Client: The target is an anti-sigma factor antagonist from Leptospira.

Target sequence: MDYTEESENGNLLLHLEGNLDMLNAGILKERMLEAVKTNYTYIILDLSNVGFVDSSGFGLLILINEKLKNLGKNKLRIANVSRSVQQVFRISKISEVVDVFPTVEEALH

Starting minibinder sequence: PSEDLRTLLAERADARRNYPYLQRRLPRLKRALGEVIAAGESEGEIARARLRVEVGPDEIAAQLKAIRMLEKLIAEELA

Predicted complex (target, then binder):
Amino acid sequence: MDYTEESENGNLLLHLEGNLDMLNAGILKERMLEAVKTNYTYIILDLSNVGFVDSSGFGLLILINEKLKNLGKNKLRIANVSRSVQQVFRISKISEVVDVFPTVEEALH
Amino acid sequence: PSEDLRTLLAERADARRNYPYLQRRLPRLKRALGEVIAAGESEGEIARARLRVEVGPDEIAAQLKAIRMLEKLIAEELA
């Protein structure tokens, strides 16, 4: 799992590449944990280059979102989920835990 | 079983496999932190190892929450 990042208007945007899971997130997980402590308005994950998310990936999203919630911060935002990943998100109801948007532009709203 | 139910069952099986792994990993992370400190590794390496230990219980809790969500959805699908 690799990522690049941008900051704009107090938001953090992370462009992910590869498969999203907690066991292999490594540097991404550590960056997200640091970002939770930083005063960003929104933390946004761009999943346009993410082909697969498994149950440990759900665990990572839950972990980060719970830490944001415990600090009284806005929920984690997800953008550009592929159709196949969208199907898994719908069935698992992860969209009830984090906020999901069709595009990064909408997630920056 | 429906396609939705098959997906939920597969995700639950994966989550149930990952949960005890995370539990077993925590004591290994604690030992690794001790080894990194004893070896005199860089401050950055020690900080990363400490973070992994610190966050481990929260990772276990998050995976358990994922399992509970999946179990609820499977029960609803079977109703």
């Amino acid at each position: 799992m690799d990522y690049t990042e941008e900051s704009e208007n107090g938001n953090l945007l992370l462009h992910l590449e590869g498969n999203l899971d907690m066991l292999n997130a490594g540097i991404l997980k550590e960056r997200m944990l640091e970002a939770v402590k930083t005063n960003y308005t929104y933390i946004i994950l761009d999943l346009s280059n993410v082909g697969f998310v498994d149950s440990s990936g759900f665990g990572l999203l839950i972990l980060i979102n719970e830490k944001l919630k415990n600090l009284g911060k806005n929920k984690l935002r997800i953008a550009n989920v592929s159709r196949s990943v969208q199907q898994v998100f719908r069935i698992s109801k992860i969209s009830e835990v984090v906020d999901v948007f069709p595009t990064v532009e909408e997630a920056l709203h | 079983p429906s396609e939705d139910l098959r997906t939920l069952l597969a995700e639950r099986a994966d989550a149930r496999r990952n949960y005890p792994y995370l539990q077993r990993r925590l004591p290994r992370l604690k030992r690794a932190l001790g080894e990194v400190i004893a070896a005199g590794e860089s401050e950055g390496e020690i900080a990363r190892a400490r973070l992994r230990v610190e966050v481990g219980p929260d990772e276990i809790a998050a995976q358990l929450k994922a399992i509970r969500m999946l179990e609820k959805l499977i029960a609803e699908e079977l109703a």

Consultant: The structures and binding changes discussed here are computed predictions, not experimental observations.

Client: What would you expect from changing the binder's R to K at position 52 and V to E at position 55?

Consultant: Expect weaker binding, most likely. On the binder's second helix, R52 forms a salt bridge with target E30, which K52 hardly reaches. E55 keeps the valine's contact with target L33 and adds a salt bridge to target K67. That apparently makes a poor trade, though either mutation could be responsible. The starting design remains the parent sequence.

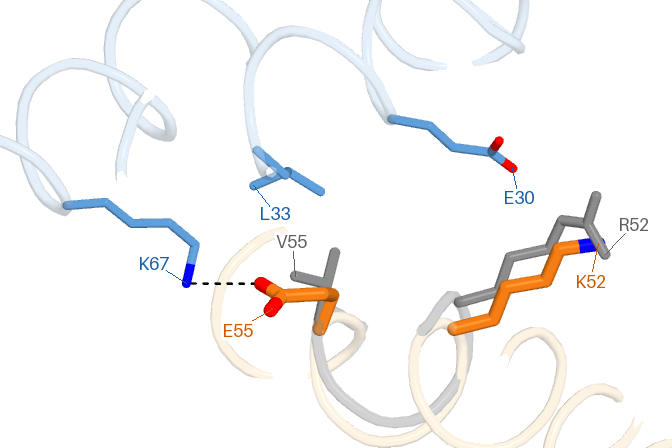
R to K at position 52 and V to E at position 55 near target E30, L33 and K67, with old side chains gray, new ones orange and target residues blue. These views use one predicted model apiece and draw its polar contacts as dashes; the text follows the consensus of the predictions, so the two can differ.

Client: Is L to F at position 8 a neutral change for binding?

Consultant: No, it's predicted to be highly detrimental. L8, on the binder's first helix, rests against target I91, while the variant has no reliably predicted placement on the target. The ring may be too bulky, but there are no dependable contacts to confirm that. L8 stays.

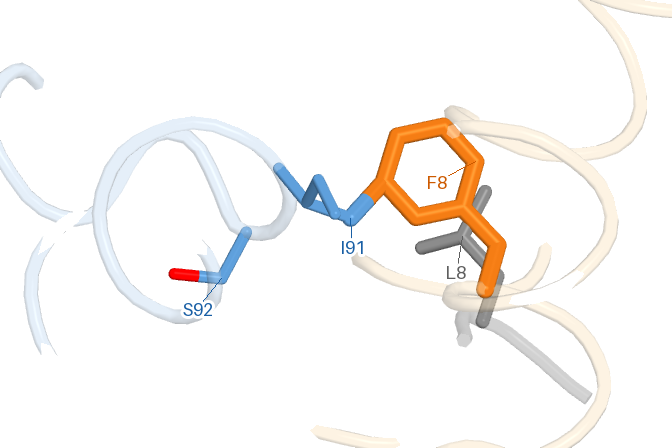
L to F at position 8, beside target I91 and S92.

Client: Any binding penalty from E to N at position 11?

Consultant: None is predicted, and no bonus either. E11, on the first helix, hydrogen-bonds to the backbone of target S55, whereas N11 only grazes target S55, F58, V88 and S92. Binder Y21 and E59 also lose contact with target L23 and M22, respectively. The hydrogen bond seems dispensable, but the mutation isn't carried forward.

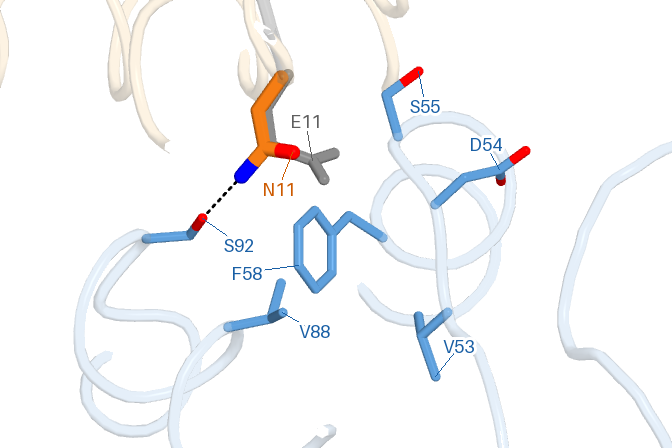
E to N at position 11, near target S55, F58, V88 and S92.

Client: How about E to S at position 11 with E to F at position 59? Worth it?

Consultant: Probably not; binding is predicted to fall sharply. S11 loses the backbone bond to target S55. On the second helix, F59 gives up the glutamate's salt bridge with target K29 and lies against target S56, G59 and L60, while neighboring contacts rearrange. Since position 11 tolerates asparagine, I suspect position 59, but this variant doesn't separate them. Neither mutation is kept.

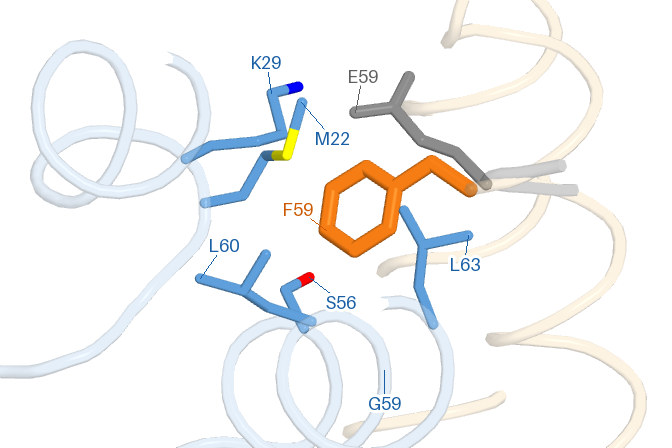
E to F at position 59, among target M22, K29, S56, G59 and L60.

Client: Would T to I at position 7 with Q to M at position 63 be a step backward?

Consultant: No, a predicted step forward. I7, on the first helix, keeps the threonine's contact with target I91 and also reaches target Q87. On the second helix, M63 trades a hydrogen bond to the backbone of target S55 for packing against target M22. Added nonpolar contact plausibly helps, though this variant can't apportion the credit. Both mutations enter the parent sequence.

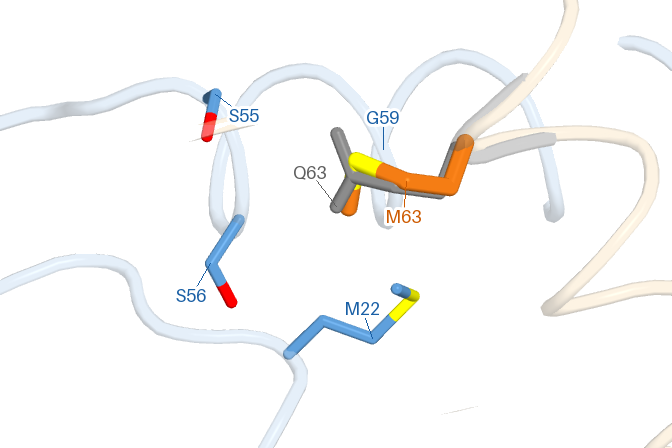
Q to M at position 63, near target M22, S55, S56 and G59.

Client: Does the variant with D to N at position 4 and I to K at position 7 bind less well than the parent sequence?

Consultant: Yes, far less well in the predictions. Binder D4 forms a salt bridge with target R90 and leans on target I91; uncharged N4 loses the bridge and most of that packing. K7 still touches target I91 and hydrogen-bonds to target Q87. Removing a negative charge while adding a positive one probably suits the area around target R90 poorly. Both are dropped.

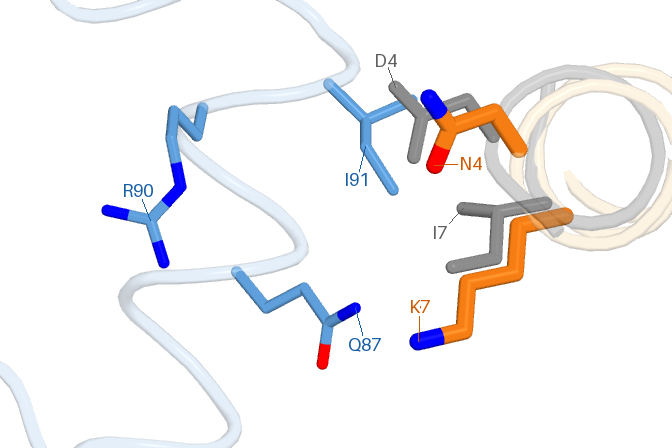
D to N at position 4 and I to K at position 7, by target Q87, R90 and I91.

Client: What would you expect from E to M at position 11?

Consultant: Expect stronger binding, probably. In the parent sequence, E11 touches target D54 and F58 and bonds to the backbone of target S55. M11 instead settles against target F58, V88 and S92. A flexible nonpolar side chain likely suits this partly hydrophobic patch better than an acid next to another acid. Despite some lost contacts elsewhere, including those with target L23, M11 joins the parent sequence.

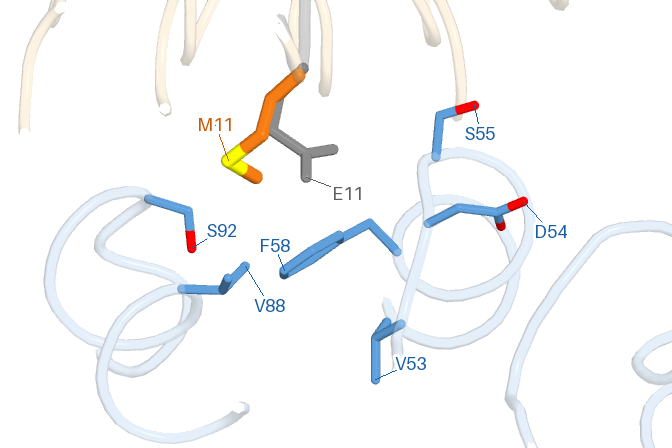
E to M at position 11, among target D54, S55, F58, V88 and S92.

Client: Is A to E at position 62 neutral as far as binding goes?

Consultant: No, it's computed to be very detrimental. The small A62 on the second helix fits against target I62 and L63. E62 only brushes target I62 and E66, and binder K65 loses both its packing on the former and its salt bridge to the latter. Glutamate is probably too large and too charged for a hydrophobic spot beside an acid. A62 stays.

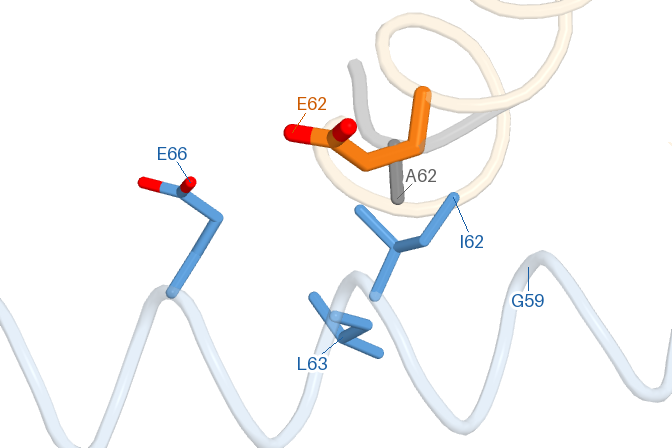
A to E at position 62, near target G59, I62, L63 and E66.

Client: Any penalty from R to Y at position 52 with V to W at position 55?

Consultant: Yes, a predicted binding penalty. Y52 replaces the salt bridge to target E30 with a hydrogen bond and packing. W55 spreads beyond the valine's contact with target L33 to target K29, M32, V36, L63 and K67. Binder R48 picks up a bridge to target E30, while binder L51 leaves target L33. These broader contacts don't readily explain the loss. The parent sequence is unchanged.

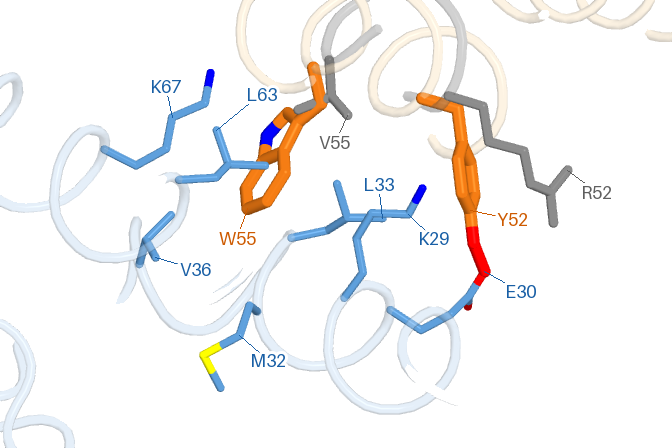
R to Y at position 52 and V to W at position 55, with target K29, E30, L33, L63 and K67.

Client: I'm thinking about L to S at position 51. Worth it?

Consultant: Not for binding; little change is expected. L51, on the second helix, touches target L33, while S51 makes no lasting contact. That packing appears to contribute little. The parent sequence keeps L51.

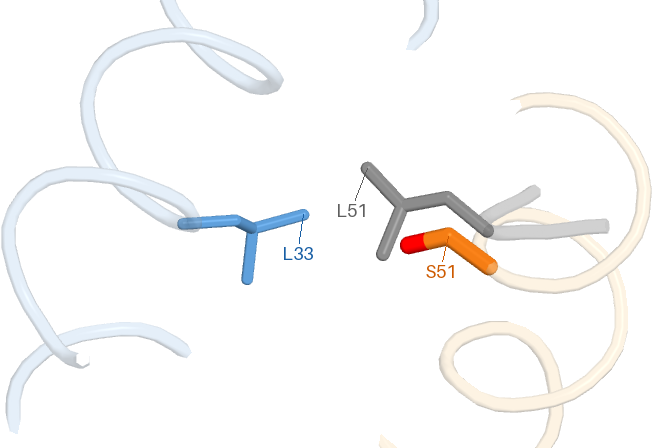
L to S at position 51, beside target L33.

Client: Would M to Q at position 63 be a step backward?

Consultant: Yes, predicted binding worsens. In the current parent sequence M63 lies against target S55, whereas the restored glutamine only skims target S55, S56 and G59. Binder M11 also loses contact with target S92, and binder N18 its hydrogen bond to target S56. This reversal isolates the methionine as useful, probably through better packing, so it stays.

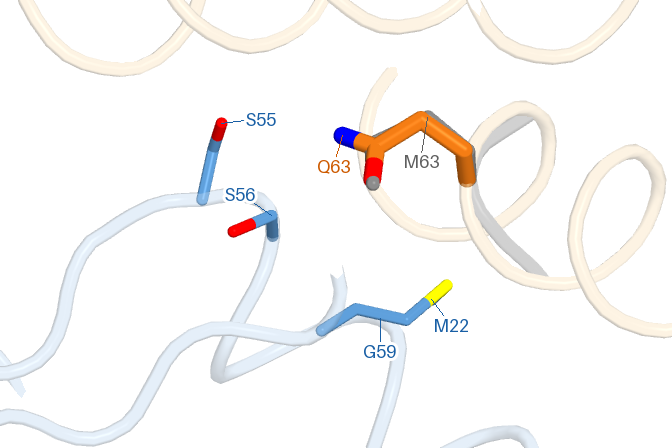
M to Q at position 63, near target M22, S55, S56 and G59.

Client: Does the variant with L to W at binder position 33 bind less well than the parent sequence?

Consultant: No, it's modelled to bind about as well. Neither side chain at this first-helix position makes sustained contact with the target, which likely explains the indifference. The leucine is retained.

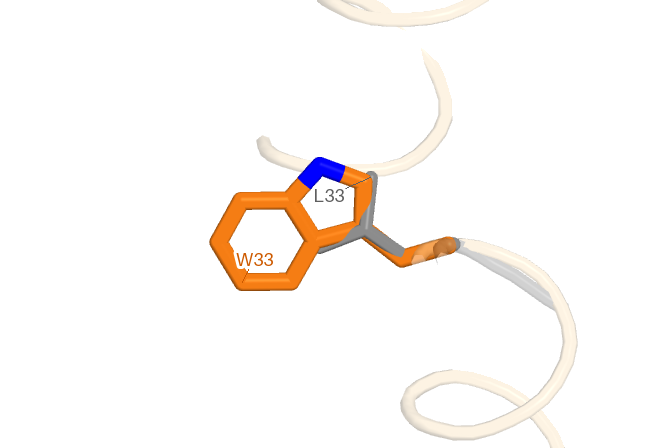
L to W at binder position 33, with no target residue close enough to draw.

Client: What would you expect from I to Q at position 7?

Consultant: Expect roughly unchanged binding. Q7 loses the isoleucine's contact with target Q87 but still meets target I91. Position 7 apparently needn't be hydrophobic, which also points to M63 as the main source of their earlier joint gain. I7 stays.

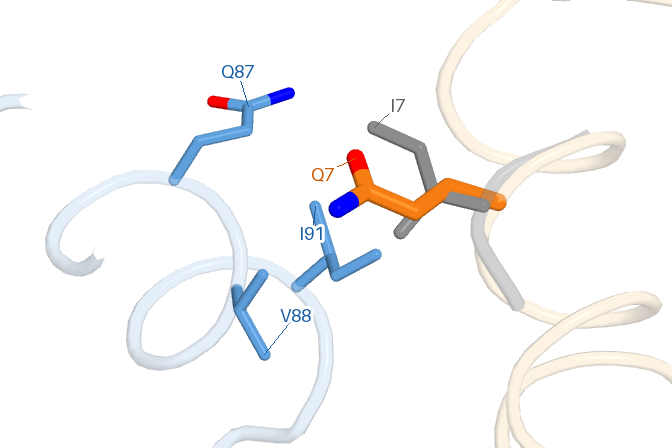
I to Q at position 7, by target Q87, V88 and I91.

Client: Is L to M at position 51 with M to R at position 63 a neutral change?

Consultant: No, it's predicted to be detrimental. M51 keeps contact with target L33 and adds target E30. R63 still lies against target S55 and gains hydrogen bonds to it and to target S56, but binder N18 loses its own bonds to those serines. Arginine may merely displace an existing partner while bringing a charge into the interface, though its effect isn't isolated. Neither mutation is kept.

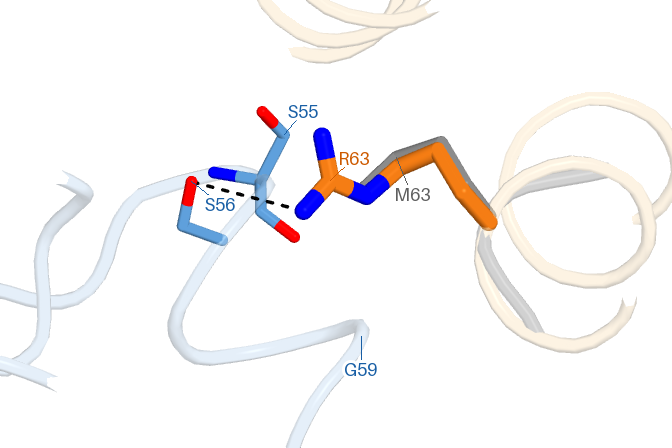
M to R at position 63, near target S55, S56 and G59.

Client: Any binding penalty from A to F at position 66?

Consultant: None; it's a predicted bonus. A66, on the second helix, scarcely reaches target I62, whereas F66 nestles against target S55, F58 and I62. The ring probably fills a largely hydrophobic space that alanine leaves open, outweighing binder M11's lost contact with target V88. F66 enters the parent sequence.

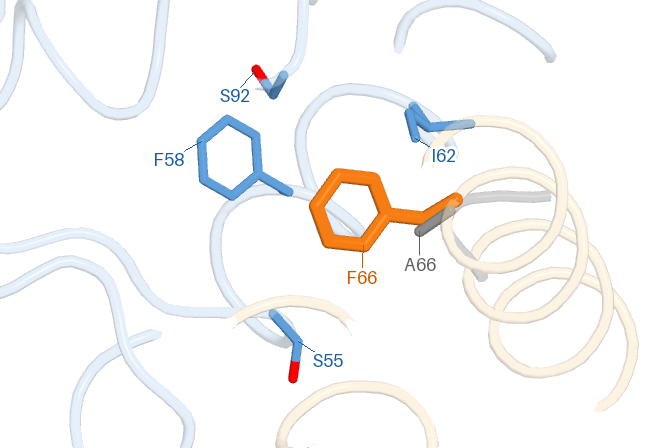
A to F at position 66, among target S55, F58, I62 and S92.

Client: Is I to R at position 7 with D to W at position 14 worth it?

Consultant: Probably not; binding is predicted to fall. R7 retains contact with target Q87 and I91. On the first helix, D14 sits near the like-charged target D54 but hydrogen-bonds to the side chain and backbone of target S55. W14 exchanges those bonds for packing on target F52 and D54. The lost bonds may matter more than the relieved repulsion, although R7 could share the blame. Both are dropped.

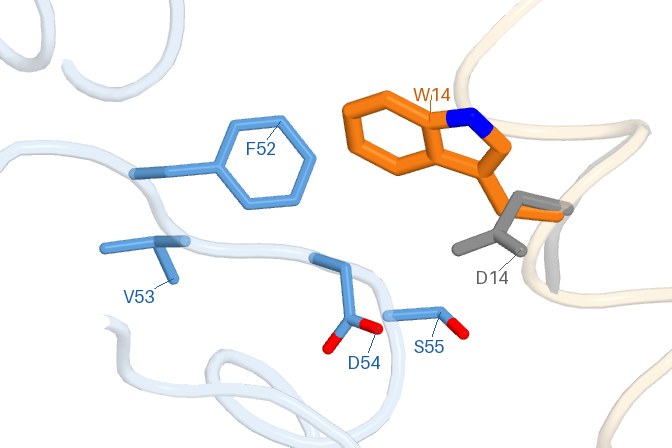
D to W at position 14, near target F52, D54 and S55.

Client: Which design comes out best overall?

Consultant: The one carrying T to I at position 7, E to M at position 11, Q to M at position 63 and A to F at position 66. It's predicted to bind far better than the start, with a confidently modelled interface.

Final sequence: PSEDLRILLAMRADARRNYPYLQRRLPRLKRALGEVIAAGESEGEIARARLRVEVGPDEIAAMLKFIRMLEKLIAEELA

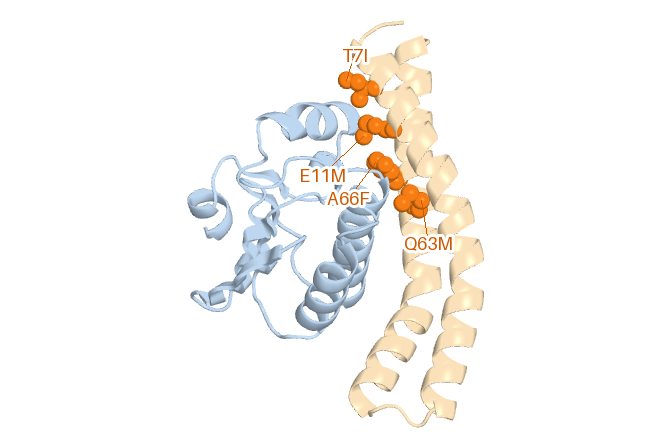
The final complex, with the target pale blue, the binder pale orange and side chains that differ from the start as orange spheres.

Client: So what does this target want from a binder?

Consultant: The predictions favor nonpolar side chains around target S55, F58 and I62: methionine at binder positions 11 and 63, and phenylalanine at 66. They also favor keeping leucine at 8 against target I91 and a small alanine at 62 against target I62 and L63.

Less certainly, since the evidence comes from paired mutations, they favor valine at 55 and the existing polar partners: binder D4, R52 and E59 opposite target R90, E30 and K29, respectively, and binder D14 and N18 bonding to target S55. Binder positions 7, 33 and 51 each tolerate a substitution. The predictions argue against phenylalanine at 8, glutamate at 62, and trading established salt bridges or hydrogen bonds for aromatic bulk.